# Reshaping a minibinder against an NTF2 fold protein

Target, an NTF2 fold domain-containing protein from an Acidobacteriota bacterium: MPDPDTAIRIAEIIWTPLYGRETVAGQSPIKAELRDNVWTVTGSGPPENALFAFIFQTDGRILSVGRGPVDG

Starting minibinder, 86 residues: RRFFEDRIVFPPFSSKENRLLIGALERVIEEAEREARRSSSSSSDEDAALIRALARVAARYAASGSSDERLVAAFLLFLLRRARRQ

Predicted starting complex, target first:
Amino acid sequence: MPDPDTAIRIAEIIWTPLYGRETVAGQSPIKAELRDNVWTVTGSGPPENALFAFIFQTDGRILSVGRGPVDG
Amino acid sequence: RRFFEDRIVFPPFSSKENRLLIGALERVIEEAEREARRSSSSSSDEDAALIRALARVAARYAASGSSDERLVAAFLLFLLRRARRQ
């Protein structure tokens, strides 16, 4: 079962090939919040460039990733 | 409505498929780092190495006899297409 640090690591592994190492490095500090059994991992920066990932708590399955504002 | 949202929804992979996907992406990162270090160029070449490594790993998984790895390969190729679009 992933903890917040594991969720962040999984997000970085997925983000890096998609967006490049420079983009991912610019996301620090990265935050992970748990809601409804889903980790919401978000990067820092302007809302239009901040990365996100949704990761299932129970098995670490990736639900979605992307760039830009996320509906709450 | 969202003007800047860029979302990739993942297929409902099994636990095994999910582990294979993450392992494949870890390998992509490792191979790209090795390639960029070998080139002795600045970090500007690292993103290109990531794209090349993603393509190589995807091809490797696509040639596998395992249907789980071939399924993961199909998704890796989708990710490659998305990564090239930026």

The site combined a helical patch, including target Ile13, Ile14, Pro17 and Leu18, with a strand running from target Leu63 to Arg67. The binder paired its own strand with that edge and laid its helices over the patch. All structures and binding outcomes here were computed, not measured.

Each candidate was built on, and compared with, the current lead, meaning the best design so far. Residues belong to the binder unless marked as the target's.

## The first helix and the paired strand

Ser15 to Pro with Glu33 to Asp was predicted to be an affinity-enhancing change. In the first helix, Asp33 formed a salt bridge with target Arg21 where glutamate had found no steady partner, while position 15 still only grazed target Asp59. The charge pair may explain the gain, though neither mutation was tested alone. Both were carried into the new lead.

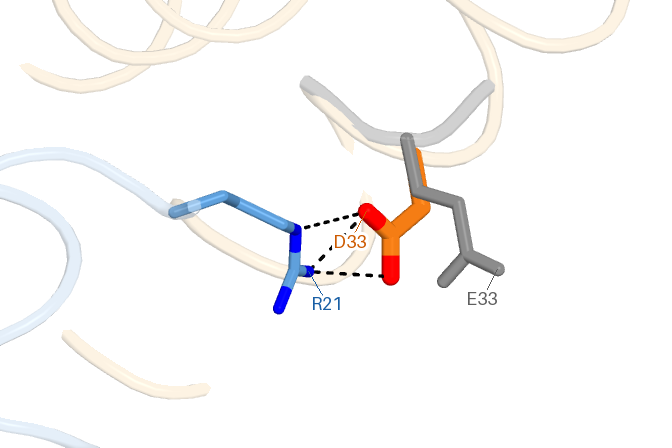
Glu33 to Asp beside target Arg21, with the old side chain gray, the new one orange and the target in blue. The close-ups each come from a single predicted structure, whose polar contacts are dashed; some don't hold up in repeat predictions, and the text doesn't count them.

According to the prediction, Phe3 to Arg with Ile8 to Gln made the binder far worse at holding the target. No reliable pose emerged. In the lead, Phe3 rested on target Pro69, and Ile8 on target Leu18 and Val65, so polar replacements probably suited these greasy surfaces poorly.

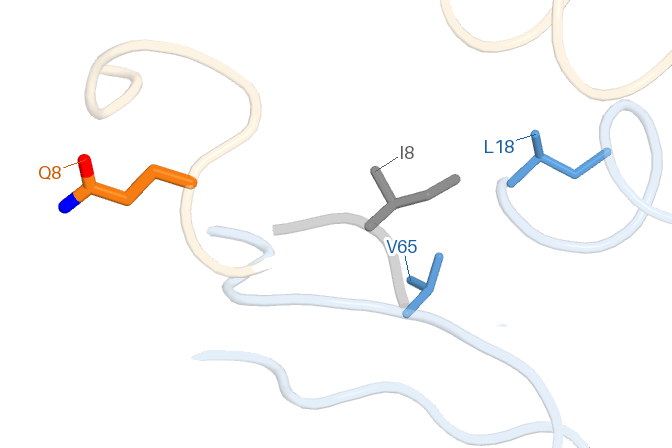
Ile8 to Gln, laid onto the earlier design's pose, with target Leu18 and Val65.

For Asp6 to Thr with Asn18 to Thr, predicted affinity improved. On the strand, Thr6 made a backbone hydrogen bond with target Arg67, which Asp6 only brushed in the current lead. In the first helix, Thr18 gave up hydrogen bonds to the backbone of target Gly60 and Ile62. Elsewhere, Arg7 gained a hydrogen bond to target Ser64, and Phe10 reached target Ile14. Threonine favors strands and may have steadied the pairing. This candidate became the current lead.

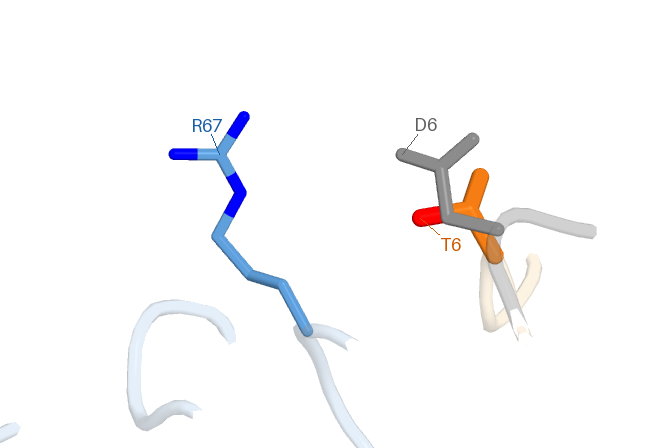
Asp6 to Thr beside target Arg67.

## Loops and neighboring hydrophobic contacts

Phe3 to Pro with Ser42 to Gly was modelled as an affinity-reducing change. Neither loop position held the target firmly before or after, so local contacts did not explain it, although Val28 and Ile29 both came away from target Pro17.

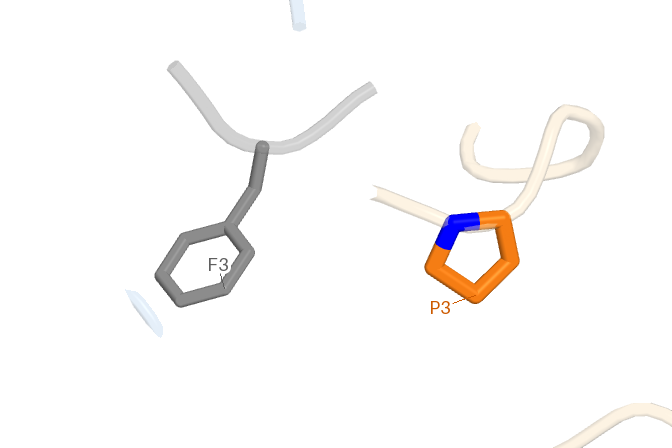
Phe3 to Pro, with the old binder laid onto the new pose.

Thr18 to Phe with Ser43 to Pro left the binder with a much weaker predicted hold. Phe18 lay against target Gly60, Arg61 and Ile62, while position 43, in the second helix, still skimmed target Glu22. Phe10 lost its packing against target Leu63, hinting that the added ring disturbed a neighboring contact.

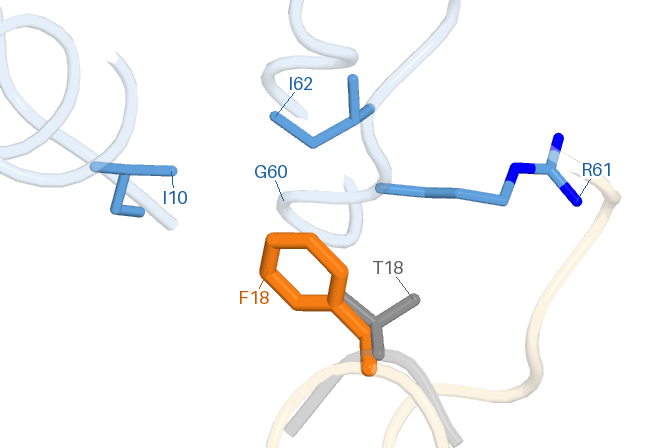
Thr18 to Phe among target Ile10, Gly60, Arg61 and Ile62.

For Val9 to Met with Phe10 to Ile, computed affinity declined. Met9 settled against target Ser64. Just past the strand, Ile10 kept the backbone hydrogen bond to target Leu63 but lost the ring's contacts with target Ile14 and Val65. Isoleucine may have been too short to span the target's helix and strand.

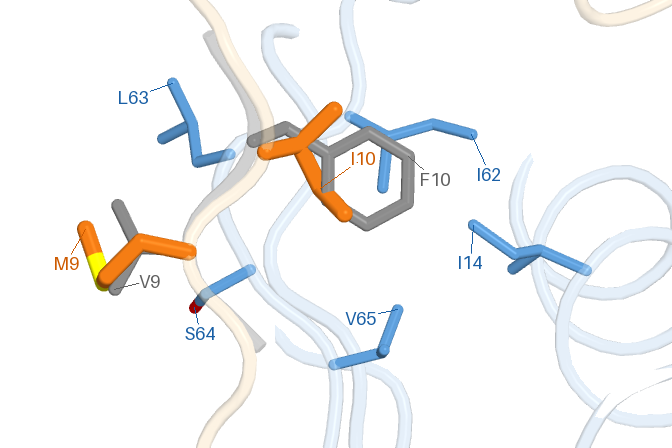
Phe10 to Ile and Val9 to Met with target Ile14 and Ile62 through Val65.

Asp33 to Tyr with Leu79 to Phe was, in the model, a strongly affinity-reducing change. Tyr33 forfeited the salt bridge to target Arg21. In the third helix, Phe79 reached target Ile14 as well as Leu18, while Phe10 lost target Ile14. Either the missing charge or competition between the rings could have been responsible.

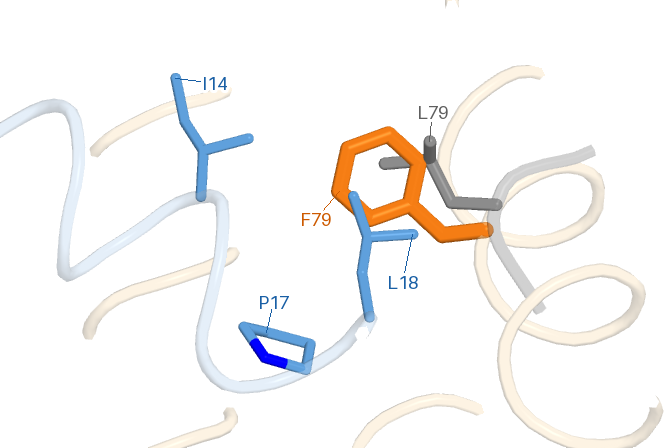
Leu79 to Phe near target Ile14, Pro17 and Leu18.

According to the prediction, Pro12 to Asn with Ser43 to Pro made the binder about as good as before at holding the target, and the lead stood. Asn12 added a loop hydrogen bond to target Arg61, perhaps offset by the loss of proline's rigidity. Pro43 was tolerated here, which pointed to Phe18 as the likelier problem in their earlier pairing.

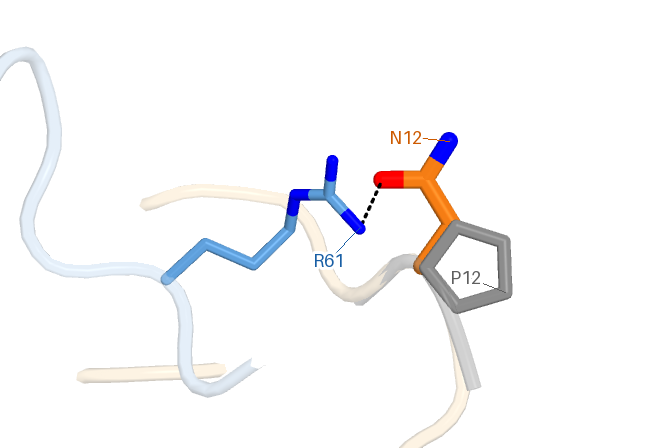
Pro12 to Asn beside target Arg61.

For Phe4 to Leu with Glu5 to Val, modelled affinity held roughly steady. Neither loop position had engaged the target before. Now Leu4 brushed target Arg67, and Val5 rested on target Phe52, Gly68 and Pro69. The extra contact brought no clear benefit, and neither mutation was kept.

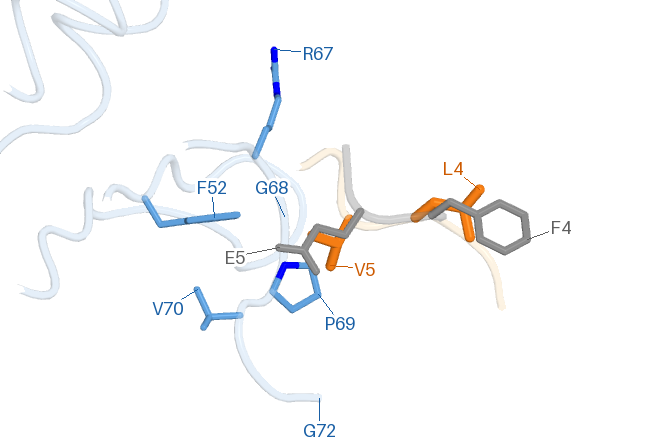
Glu5 to Val and Phe4 to Leu, with target residues including Phe52, Arg67, Gly68 and Pro69.

## Around target Leu18 and Val65

Ile8 to Met with Phe10 to Tyr was predicted to be a sharply affinity-reducing change. The binder could not be placed with confidence. Both original residues had combined nonpolar packing with backbone hydrogen bonds to the target's strand. A more flexible chain at 8 or an added hydroxyl at 10 may have spoiled that fit.

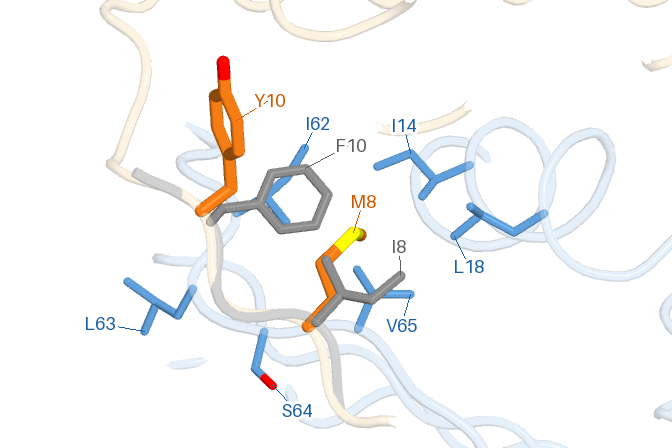
Ile8 to Met and Phe10 to Tyr with target Ile14, Leu18 and Ile62 through Val65.

Val9 to Ile with Leu79 to Ile weakened the binder's predicted hold. Position 9 still made only light contact with target Leu63 and Ser64, while Ile79 kept target Leu18 and added target Pro17. These contacts did not account for the decline.

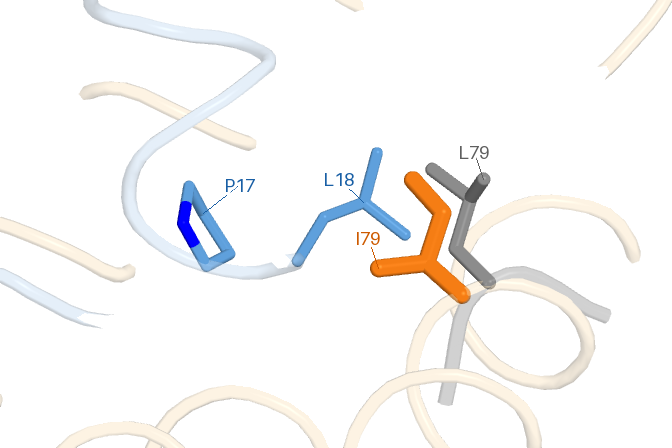
Leu79 to Ile beside target Pro17 and Leu18.

For Ile8 to Met with Asp33 to Glu, expected affinity fell steeply. The pose was too uncertain to show what became of the packing against target Leu18 and Val65 or the bridge to target Arg21. Met8 had now featured in two such results, suggesting that hydrophobicity alone was not enough there.

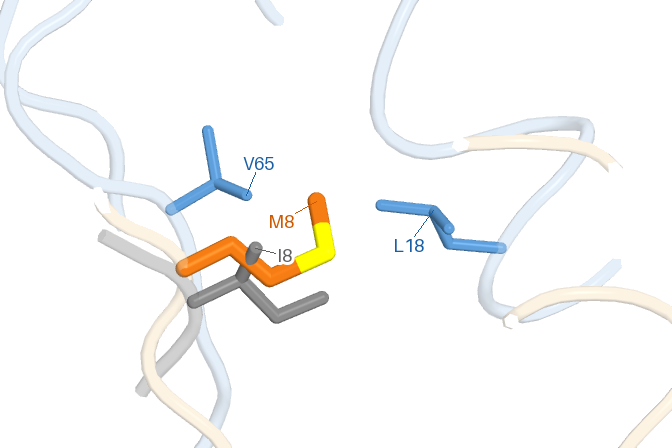
Ile8 to Met with target Leu18 and Val65.

Glu5 to Phe with Asp33 to Glu was computed to be an affinity-reducing change. Phe5 found a new contact with target Pro69 and Glu33 preserved the salt bridge, but Ala83 parted from target Leu18 and Gln86 from target Tyr19. The milder loss with Glu33 here cast further suspicion on Met8 in the preceding candidate.

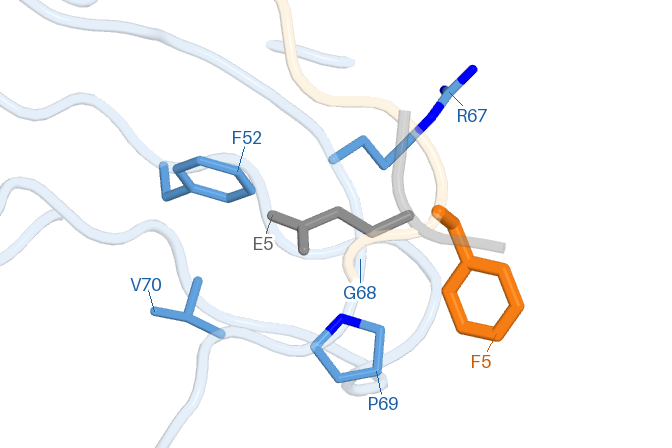
Glu5 to Phe near target Phe52 and Arg67 through Val70.

In the model, Ile8 to Phe with Leu54 to Val made the binder much worse at holding the target. Val54, in the second helix, made fuller contact with target Pro17. Phe8, however, lost isoleucine's packing and its backbone bond to target Val65, merely grazing target Leu63. The ring was probably too bulky to let the strands pair as before.

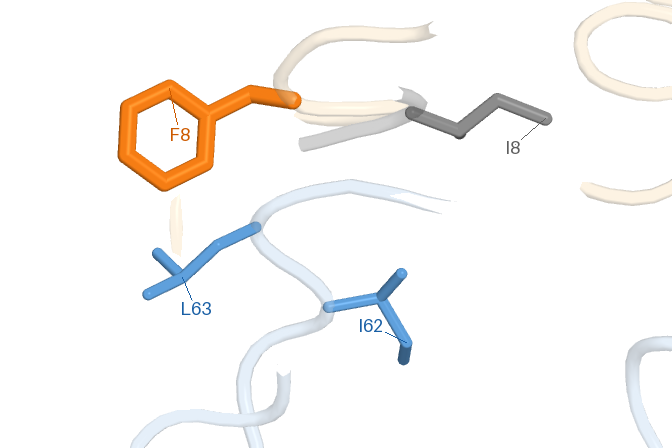
Ile8 to Phe with target Ile62 and Leu63, the old binder laid onto the new pose.

For Arg7 to Asp with Ile8 to Met, predicted affinity dropped sharply. Arg7 had lain against target Phe52 and Ser64, whereas Asp7 hydrogen-bonded to target Tyr19 and formed a salt bridge with target Arg67. Met8 no longer packed against target Val65, and Thr6 lost its backbone bond. The new polar contacts seemed to come at the cost of the strand's seating.

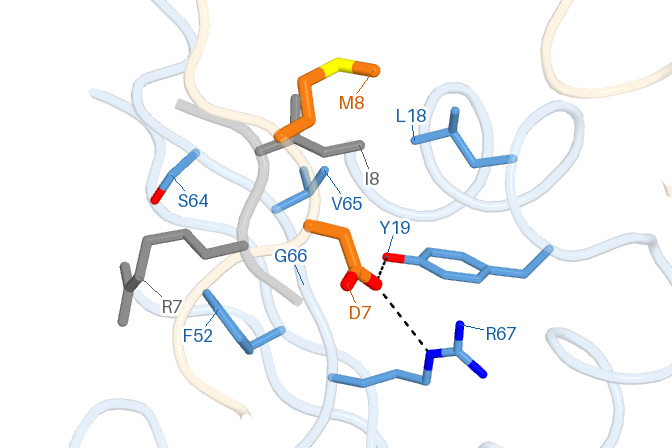
Arg7 to Asp and Ile8 to Met with target Leu18, Tyr19, Phe52 and Ser64 through Arg67.

## The target's flanking arginines

Pro12 to His with Phe13 to Gln was modelled as a strongly affinity-reducing change. Both loop residues had only skimmed target Arg61. Now His12 hydrogen-bonded to it, and Gln13 to the backbone of target Ile62. Meanwhile Arg7 lost its bond to target Ser64 and Phe10 left target Ile14, plausibly a poor exchange.

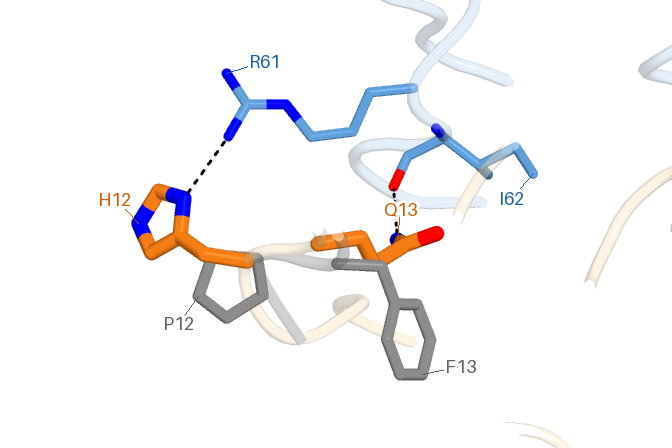
Phe13 to Gln and Pro12 to His beside target Arg61 and Ile62.

According to the prediction, Asp33 to Glu with Glu46 to Asp made the binder worse at holding the target. The salt bridge to target Arg21 survived, while position 46, in the second helix, lost its faint contact with that arginine. Ala83 again left target Leu18, so the longer side chain at 33 may have nudged the binder's position.

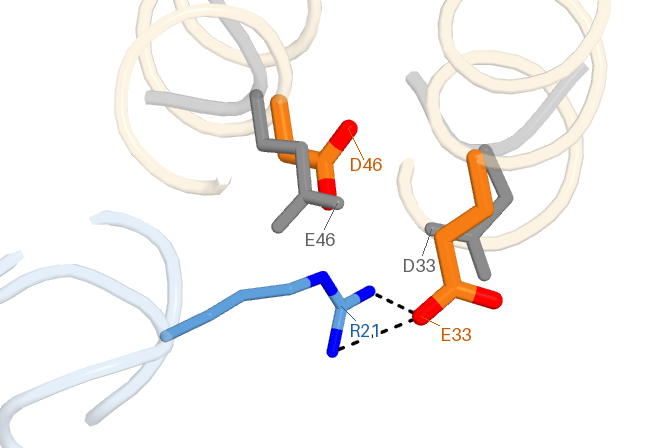
Asp33 to Glu and Glu46 to Asp with target Arg21.

For Thr6 to Val with Glu26 to Asp, computed affinity declined greatly. Val6 kept the backbone bond to target Arg67, and Asp26 still met target Ile13, so direct contacts gave no explanation. Farther along the first helix, Val28 and Ile29 lost target Pro17, which may have contributed.

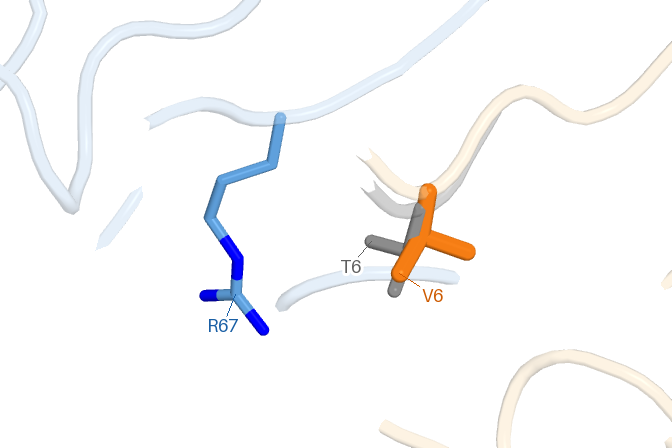
Thr6 to Val beside target Arg67.

Glu26 to Lys with Gln86 to Trp was predicted to be an affinity-reducing change. Lys26 stayed against target Ile13. At the binder's C-terminus, Trp86 kept contact with target Tyr19 but lacked glutamine's hydrogen bond to target Arg67. That loss, or Phe10 slipping off target Ile14, could have mattered.

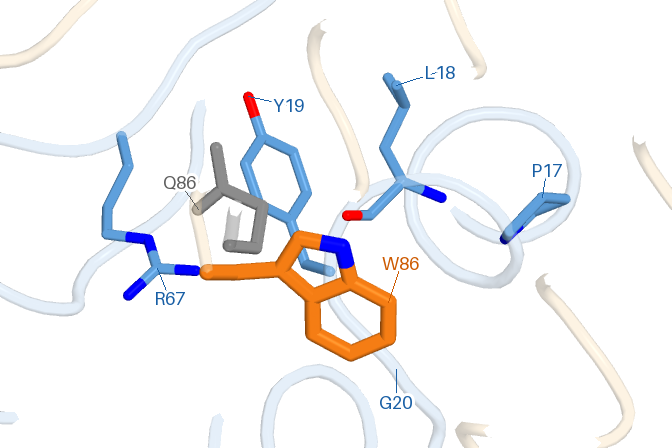
Gln86 to Trp near target Pro17 through Gly20 and target Arg67.

## The whole interface

The best design overall carried Asp6 to Thr, Ser15 to Pro, Asn18 to Thr and Glu33 to Asp, and was predicted to bind better than the start, with a confidently modelled interface.

Final sequence: RRFFETRIVFPPFSPKETRLLIGALERVIEEADREARRSSSSSSDEDAALIRALARVAARYAASGSSDERLVAAFLLFLLRRARRQ

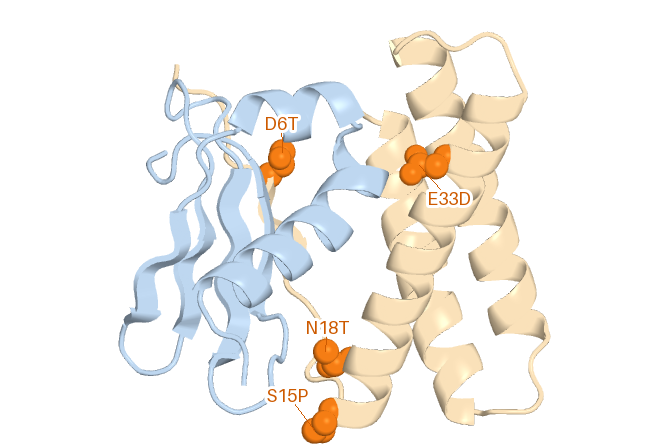
The final complex, with the target pale blue, the binder pale orange and side chains that differ from the start as orange spheres.

The predictions favored a binder whose backbone paired with the target's strand through positions 6, 8 and 10. They preferred threonine at 6, arginine at 7 against target Phe52 and Ser64, branched isoleucine at 8 against target Leu18 and Val65, and phenylalanine at 10 reaching target Ile14. Nonpolar Ile22, Leu25, Val28, Ile29, Leu79 and Ala83 covered the helical patch. At its borders, the favored design set a short acidic residue, Asp33, against target Arg21, and a hydrogen-bonding Gln86 against target Arg67.

Because mutations came in pairs, these individual preferences remain inferences. The predictions argued most consistently against replacing Ile8, since every candidate with a polar, flexible or aromatic residue there fared far worse. They also disfavored candidates with large rings at 18, 33, 79 or 86, and those that gained peripheral contacts while loosening the packing against target Ile14, Pro17 or Leu18.